# Mutating a minibinder against a Weissella polyketide cyclase family protein

The target is the Weissella protein annotated as polyketide cyclase / dehydrase and lipid transport.

Target sequence: MGPELFTNKIEISASEVTISEVLLNLKNILMWDREITDMRELDEKRFMVLRNRKSLNTREFISVMQINNQINYVSTRGKVEYVVIWTMDKIDYGRTRLTQTLHLKKKNKWVPISQIIRPIVQAAFVKNLRALKQFCEMEHVGQ

Starting binder: SDDDEDDEELEQEAEEYLKKLAEKNKDLGKKPFNVSKDDVKEIKKLLVALYKAIKNGDDDEEEYYDALQAYIKKYGKDSFMQLVAYVYSQ

All structures and outcomes here are computed predictions, not measurements, and real binding may differ.

## Round 1: arginine in place of Leu21, valine in place of Lys55

In the starting binder, our first incumbent, Leu21 on helix 1 rests against target Gln115, and Lys55 on helix 2 against target Ile120. The double mutant is predicted to bind far worse and is dropped. It cannot be placed reliably on the target, and either mutation could be responsible.

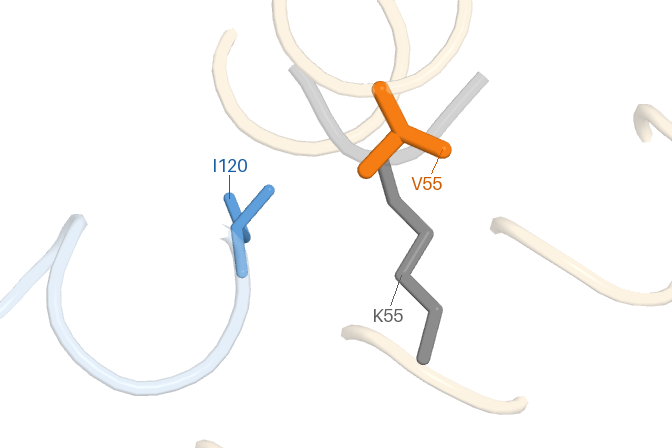
Valine in place of Lys55 near target Ile120, with the old side chain gray, the new one orange and the target's residues blue. Here and below, any dashes link polar atoms that lie close in one sampled model; some don't hold up in repeat predictions, and the text doesn't count them.

## Round 2: tryptophan in place of Asn56, serine in place of Phe80

Binder Asn56 on helix 2 grazes target Arg53 and Lys54, while binder Phe80 on helix 4 lies against target Ile113 and Ile116. The pair is predicted to be harmless but no gain, so the incumbent stays. The tryptophan only brushes target Lys54, the serine hydrogen-bonds to the backbone of target Pro112, and binder Asp59 gains a salt bridge to target Lys79. These polar contacts may offset the lost hydrophobic packing.

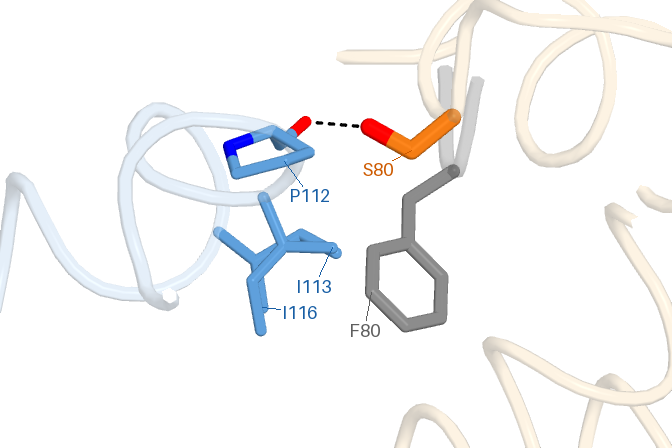
Serine in place of Phe80, with target Pro112, Ile113 and Ile116.

## Round 3: aspartate in place of Glu62

Glu62, on the binder's helix 3, lies along target Lys109 and forms a salt bridge with it. The mutant is about level by the score and is not adopted. The shorter aspartate loses the packing but keeps the bridge, and binder Asp59 pairs with target Lys79. Charge seems to matter more than reach here.

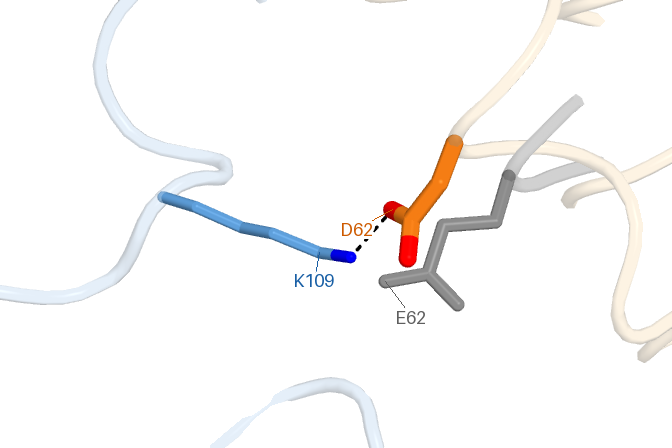
Aspartate in place of Glu62, beside target Lys109.

## Round 4: alanine in place of Tyr65

Binder Tyr65 on helix 3 hydrogen-bonds to the backbone of target Lys109 and leans on target Ile113. The mutation is predicted to be helpful, giving a new incumbent. Alanine touches target Trp110, binder Leu50 gains contact with target Trp110 and Ile116, and binder Leu18 also reaches that isoleucine. Removing the bulky ring probably lets the hydrophobic surfaces settle together, which can outweigh a hydrogen bond.

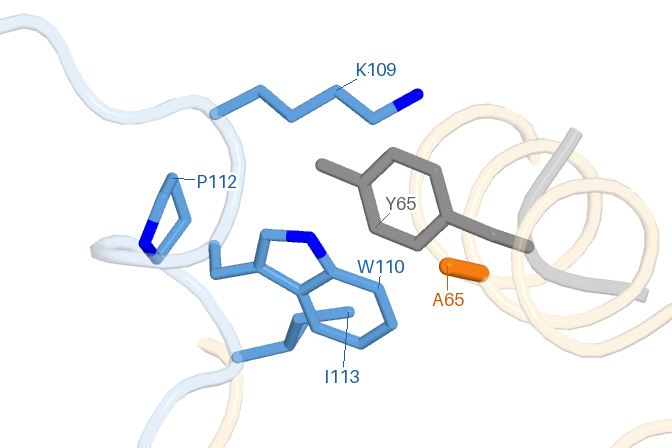
Alanine in place of Tyr65, with target Lys109, Trp110, Pro112 and Ile113.

## Round 5: phenylalanine in place of Tyr17

On helix 1, binder Tyr17 sits against target Gln115 and Pro119 and hydrogen-bonds to the glutamine's backbone. The mutant is far inferior by the score and is discarded. No dependable bound arrangement emerges. Since phenylalanine lacks only the hydroxyl, that hydrogen bond likely helps anchor the binder.

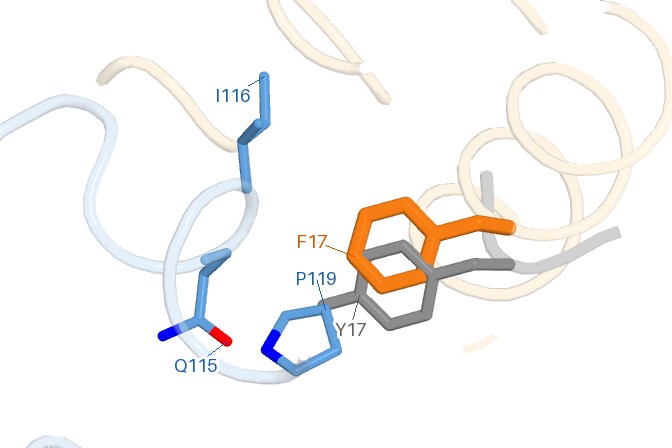
Phenylalanine in place of Tyr17, with target Gln115, Ile116 and Pro119.

## Round 6: isoleucine in place of Leu10

Binder Leu10 on helix 1 makes no lasting contact with the target. This variant is predicted to bind better and becomes the incumbent. Isoleucine makes no lasting contact either, so the interface does not explain the gain.

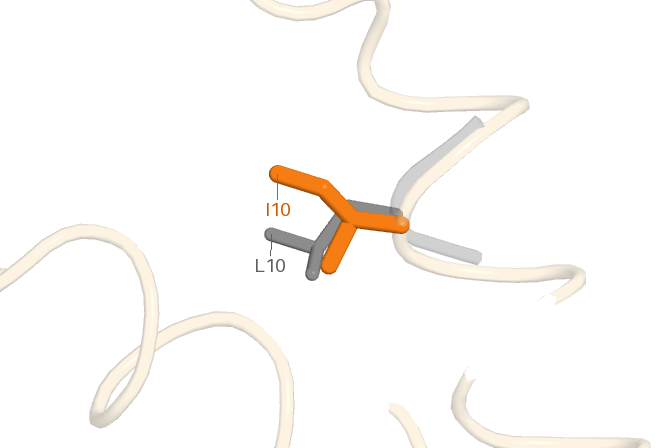
Isoleucine in place of Leu10, with no target residue near enough to draw.

## Round 7: lysine in place of Glu62, aspartate in place of Gln69

Both helix 3 residues engage target Lys109, Glu62 through packing and a salt bridge, Gln69 through a hydrogen bond to its backbone. Gln69 also touches target Ile113. Together the mutations are predicted to be harmful, and neither is kept. The new lysine puts positive charge beside target Lys109, and the aspartate merely skims target Pro112. Repulsion and lost contacts plausibly outweigh new packing by binder Leu47 and Phe80, though the two mutations' effects cannot be separated.

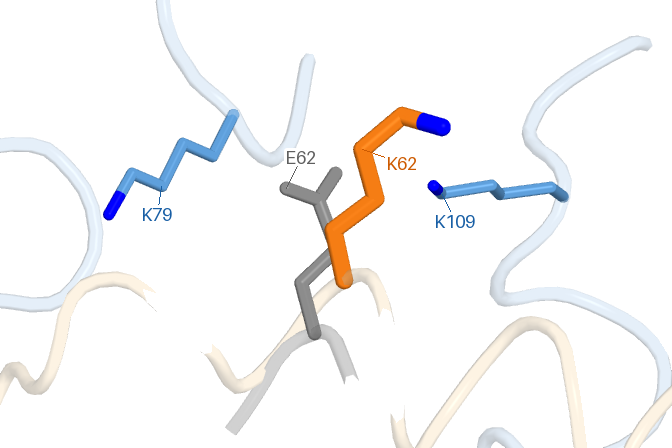
Lysine in place of Glu62, with target Lys79 and Lys109.

## Round 8: aspartate in place of Ser1

Ser1, in the loop that begins the binder, has no steady partner on the target. Predicted binding is essentially unchanged, and the incumbent stands. Binder Phe80 picks up target Pro112, but the aspartate finds no partner, which probably explains the tolerance.

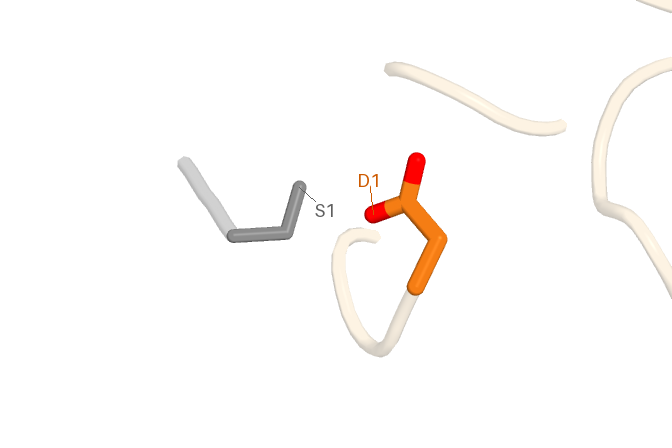
Aspartate in place of Ser1, with the old binder overlaid on the new pose and no target residue close enough to show.

## Round 9: methionine in place of Lys55

Binder Lys55 lies against target Ile120. The mutation is predicted to be very harmful and is left behind. Methionine still touches that isoleucine, but binder Leu18 loses target Ile116 and binder Glu61 loses target Leu56. A long nonpolar chain seems insufficient. Lysine's charge may matter, although it forms no salt bridge with the target.

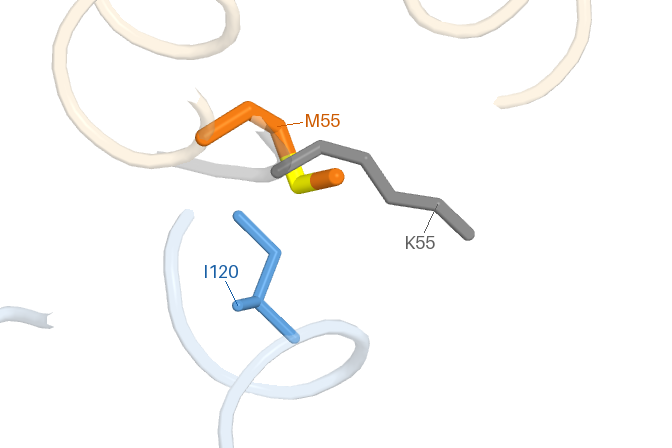
Methionine in place of Lys55, beside target Ile120.

## Round 10: phenylalanine in place of Tyr17, tyrosine in place of Ala65

Binder Tyr17 meets target Gln115 and Pro119, hydrogen-bonding to the former's backbone, and binder Ala65 touches target Trp110. By the score the pair is far inferior, so the incumbent holds. Phenylalanine contacts target Ile116 and Pro119 without the hydrogen bond, and the restored tyrosine contacts target Trp110 and Ile113. Binder Asp58 gains a backbone hydrogen bond to target Lys79, but binder Leu50 and Glu61 lose packing. Rounds 4 and 5 suggest that both mutations contribute.

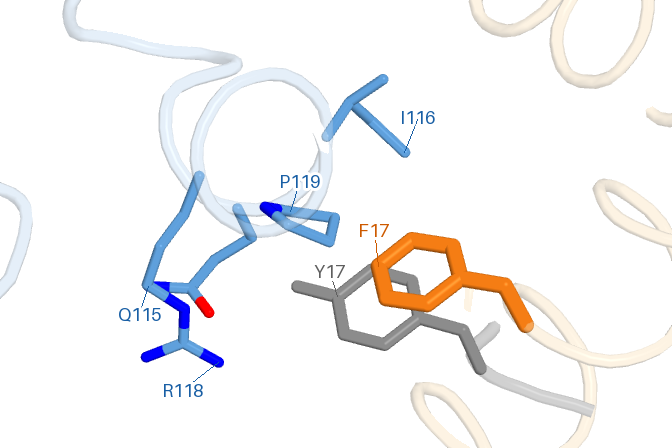
Phenylalanine in place of Tyr17, with target Gln115, Ile116, Arg118 and Pro119.

## Round 11: arginine in place of Leu50

Binder Leu50 on helix 2 nestles against target Trp110 and Ile116. The mutant is predicted to bind much worse and is rejected. Its position on the target is uncertain. A likely cause is the cost of burying a large, charged side chain among hydrophobic ones.

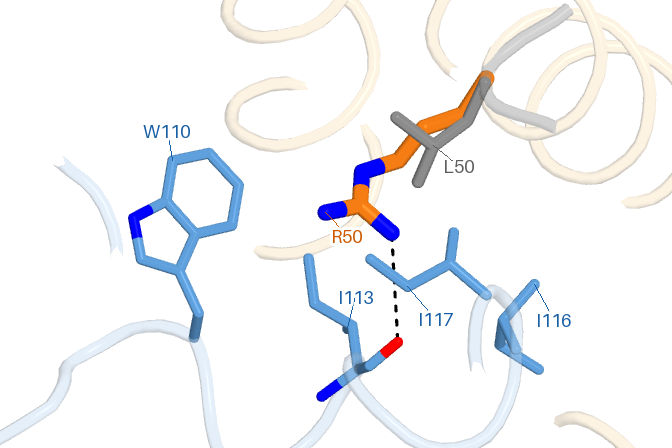
Arginine in place of Leu50, with target Trp110, Ile113, Ile116 and Ile117.

## Round 12: serine in place of Glu61

From helix 3, binder Glu61 touches target Leu56 and Trp110 and forms a salt bridge with target Lys79. The mutation is predicted to be harmless, without displacing the incumbent. Serine retains only a glancing contact with target Trp110, so the glutamate's interactions appear dispensable. Salt bridges often add little when water competes for both charges.

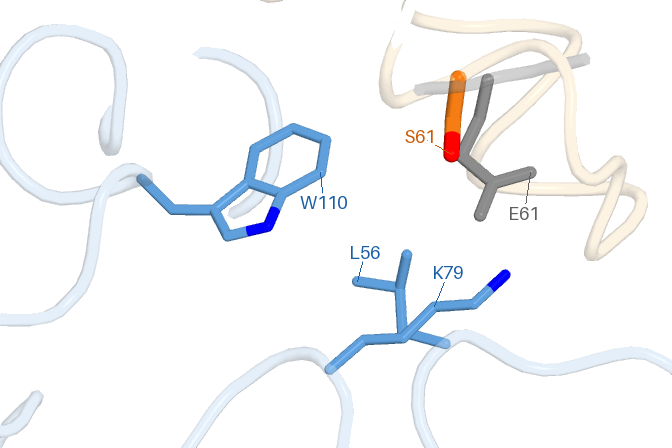
Serine in place of Glu61, with target Leu56, Lys79 and Trp110.

## Round 13: asparagine in place of Lys55, threonine in place of Phe80

Binder Lys55 contacts target Ile120, and binder Phe80 covers target Ile113, Gln115 and Ile116. The combination is predicted to be very harmful and is dropped. There is no trustworthy complex to inspect. Rounds 2 and 9 make losing the lysine the stronger suspect, but threonine could contribute too.

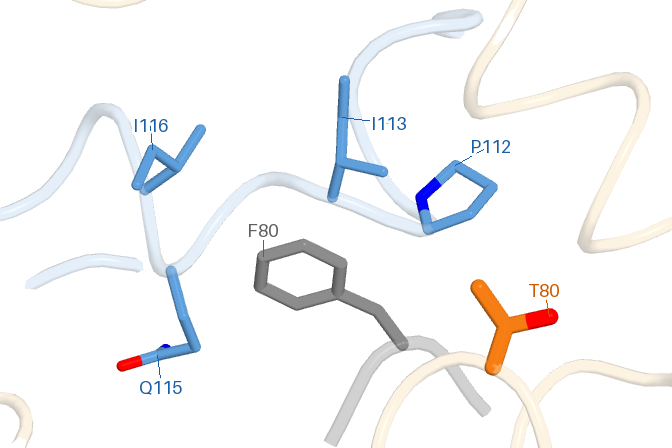
Threonine in place of Phe80, overlaid on the earlier design's pose, with target Pro112, Ile113, Gln115 and Ile116.

## Round 14: arginine in place of Lys55

The incumbent's Lys55 still rests on target Ile120. The mutant is predicted to bind about equally well, and lysine stays. Arginine preserves the contact. So did methionine, which fared far worse, suggesting that this position needs positive charge on its long side chain.

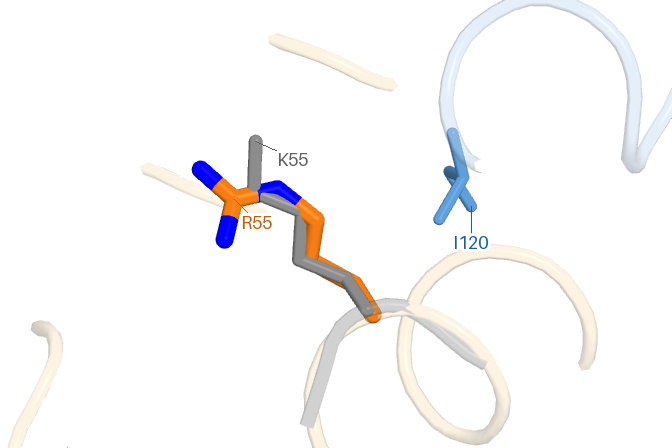
Arginine in place of Lys55, beside target Ile120.

## Round 15: threonine in place of Ile54, methionine in place of Phe80

Binder Ile54 on helix 2 touches target Trp110, Ile117 and Ile120, while binder Phe80 meets target Ile113, Gln115 and Ile116. The pair is superior by the score, and both mutations enter the incumbent. Threonine keeps target Ile117 and Ile120, and methionine lies across target Pro112, Ile113 and Ile116. Packing shifts elsewhere: binder Tyr17 and Leu47 gain target Ile116, while binder Leu50, Tyr51 and Glu61 shed contacts. Flexible methionine may fit this surface more easily, but neither mutation can be credited alone.

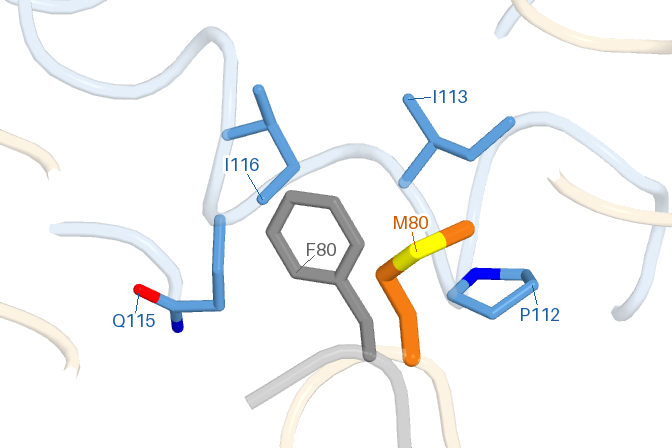
Methionine in place of Phe80, with target Pro112, Ile113, Gln115 and Ile116.

## Round 16: glutamate in place of Tyr51

Binder Tyr51 on helix 2 covers target Pro119 and Ile120. This variant is predicted to bind far worse and is set aside. It has no reliable placement, probably because a carboxylate is a poor substitute for an aromatic ring on a nonpolar patch.

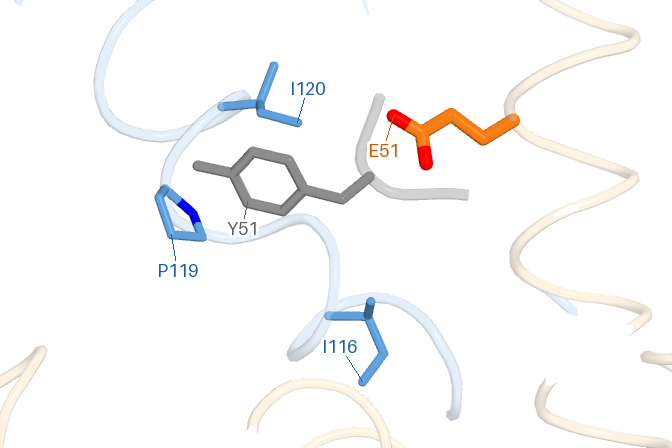
Glutamate in place of Tyr51, overlaid on the earlier design's pose, with target Ile116, Pro119 and Ile120.

## Round 17: arginine in place of Thr54, leucine in place of Gln69

Binder Thr54 touches target Ile117 and Ile120, and binder Gln69 hydrogen-bonds to the backbone of target Lys109. Together the mutations are predicted to be helpful, and both are kept. Arginine retains both isoleucines, adds target Leu56 and hydrogen-bonds to the backbone of target Lys54 and Ser55. Leucine trades the glutamine's hydrogen bond for packing against target Lys109, Pro112 and Ile113. Either or both may drive the gain, which comes despite arginine nearing the positive target Lys79 and binder Tyr51 losing target Pro119.

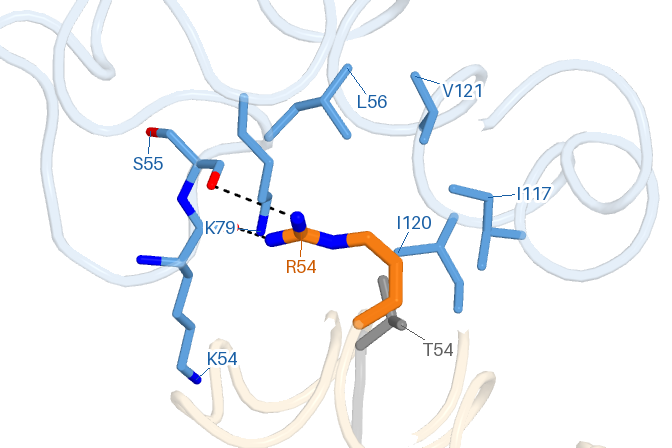
Arginine in place of binder Thr54, with target Lys54, Ser55, Leu56, Lys79, Ile117, Ile120 and Val121.

## The resulting design

The best design overall comes from round 17 and is predicted to bind far better than the start, with a confidently modelled interface. It carries isoleucine in place of Leu10, arginine in place of Ile54, alanine in place of Tyr65, leucine in place of Gln69 and methionine in place of Phe80.

Final binder: SDDDEDDEEIEQEAEEYLKKLAEKNKDLGKKPFNVSKDDVKEIKKLLVALYKARKNGDDDEEEYADALLAYIKKYGKDSMMQLVAYVYSQ

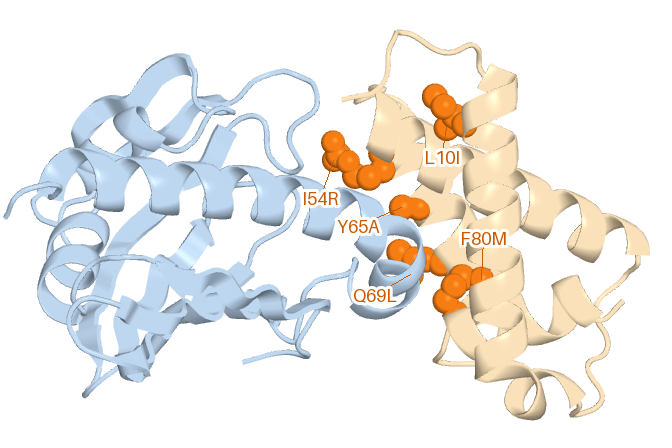
The final complex, with the target pale blue, the binder pale orange and side chains that differ from the start as orange spheres.

## What this target wants

The predictions favor hydrophobic cover for target Trp110 and the helical patch of Pro112, Ile113, Ile116, Ile117, Pro119 and Ile120. Binder Leu50 and Tyr51 appear central, supported by Leu18 and Leu47. The binder also does best with tyrosine's hydroxyl at 17, a long positive side chain at 55 and a small residue at 65. Either acidic residue at 62 suits target Lys109. Binder Arg54, which reaches a target loop's backbone, and the nonpolar Leu69 and Met80 are favored too, though each arrived in a paired change.

The predictions argue against charged replacements for binder Leu50 or Tyr51, neutral ones for Lys55, removing Tyr17's hydroxyl, restoring the ring at 65 and, less certainly, a positive charge at 62.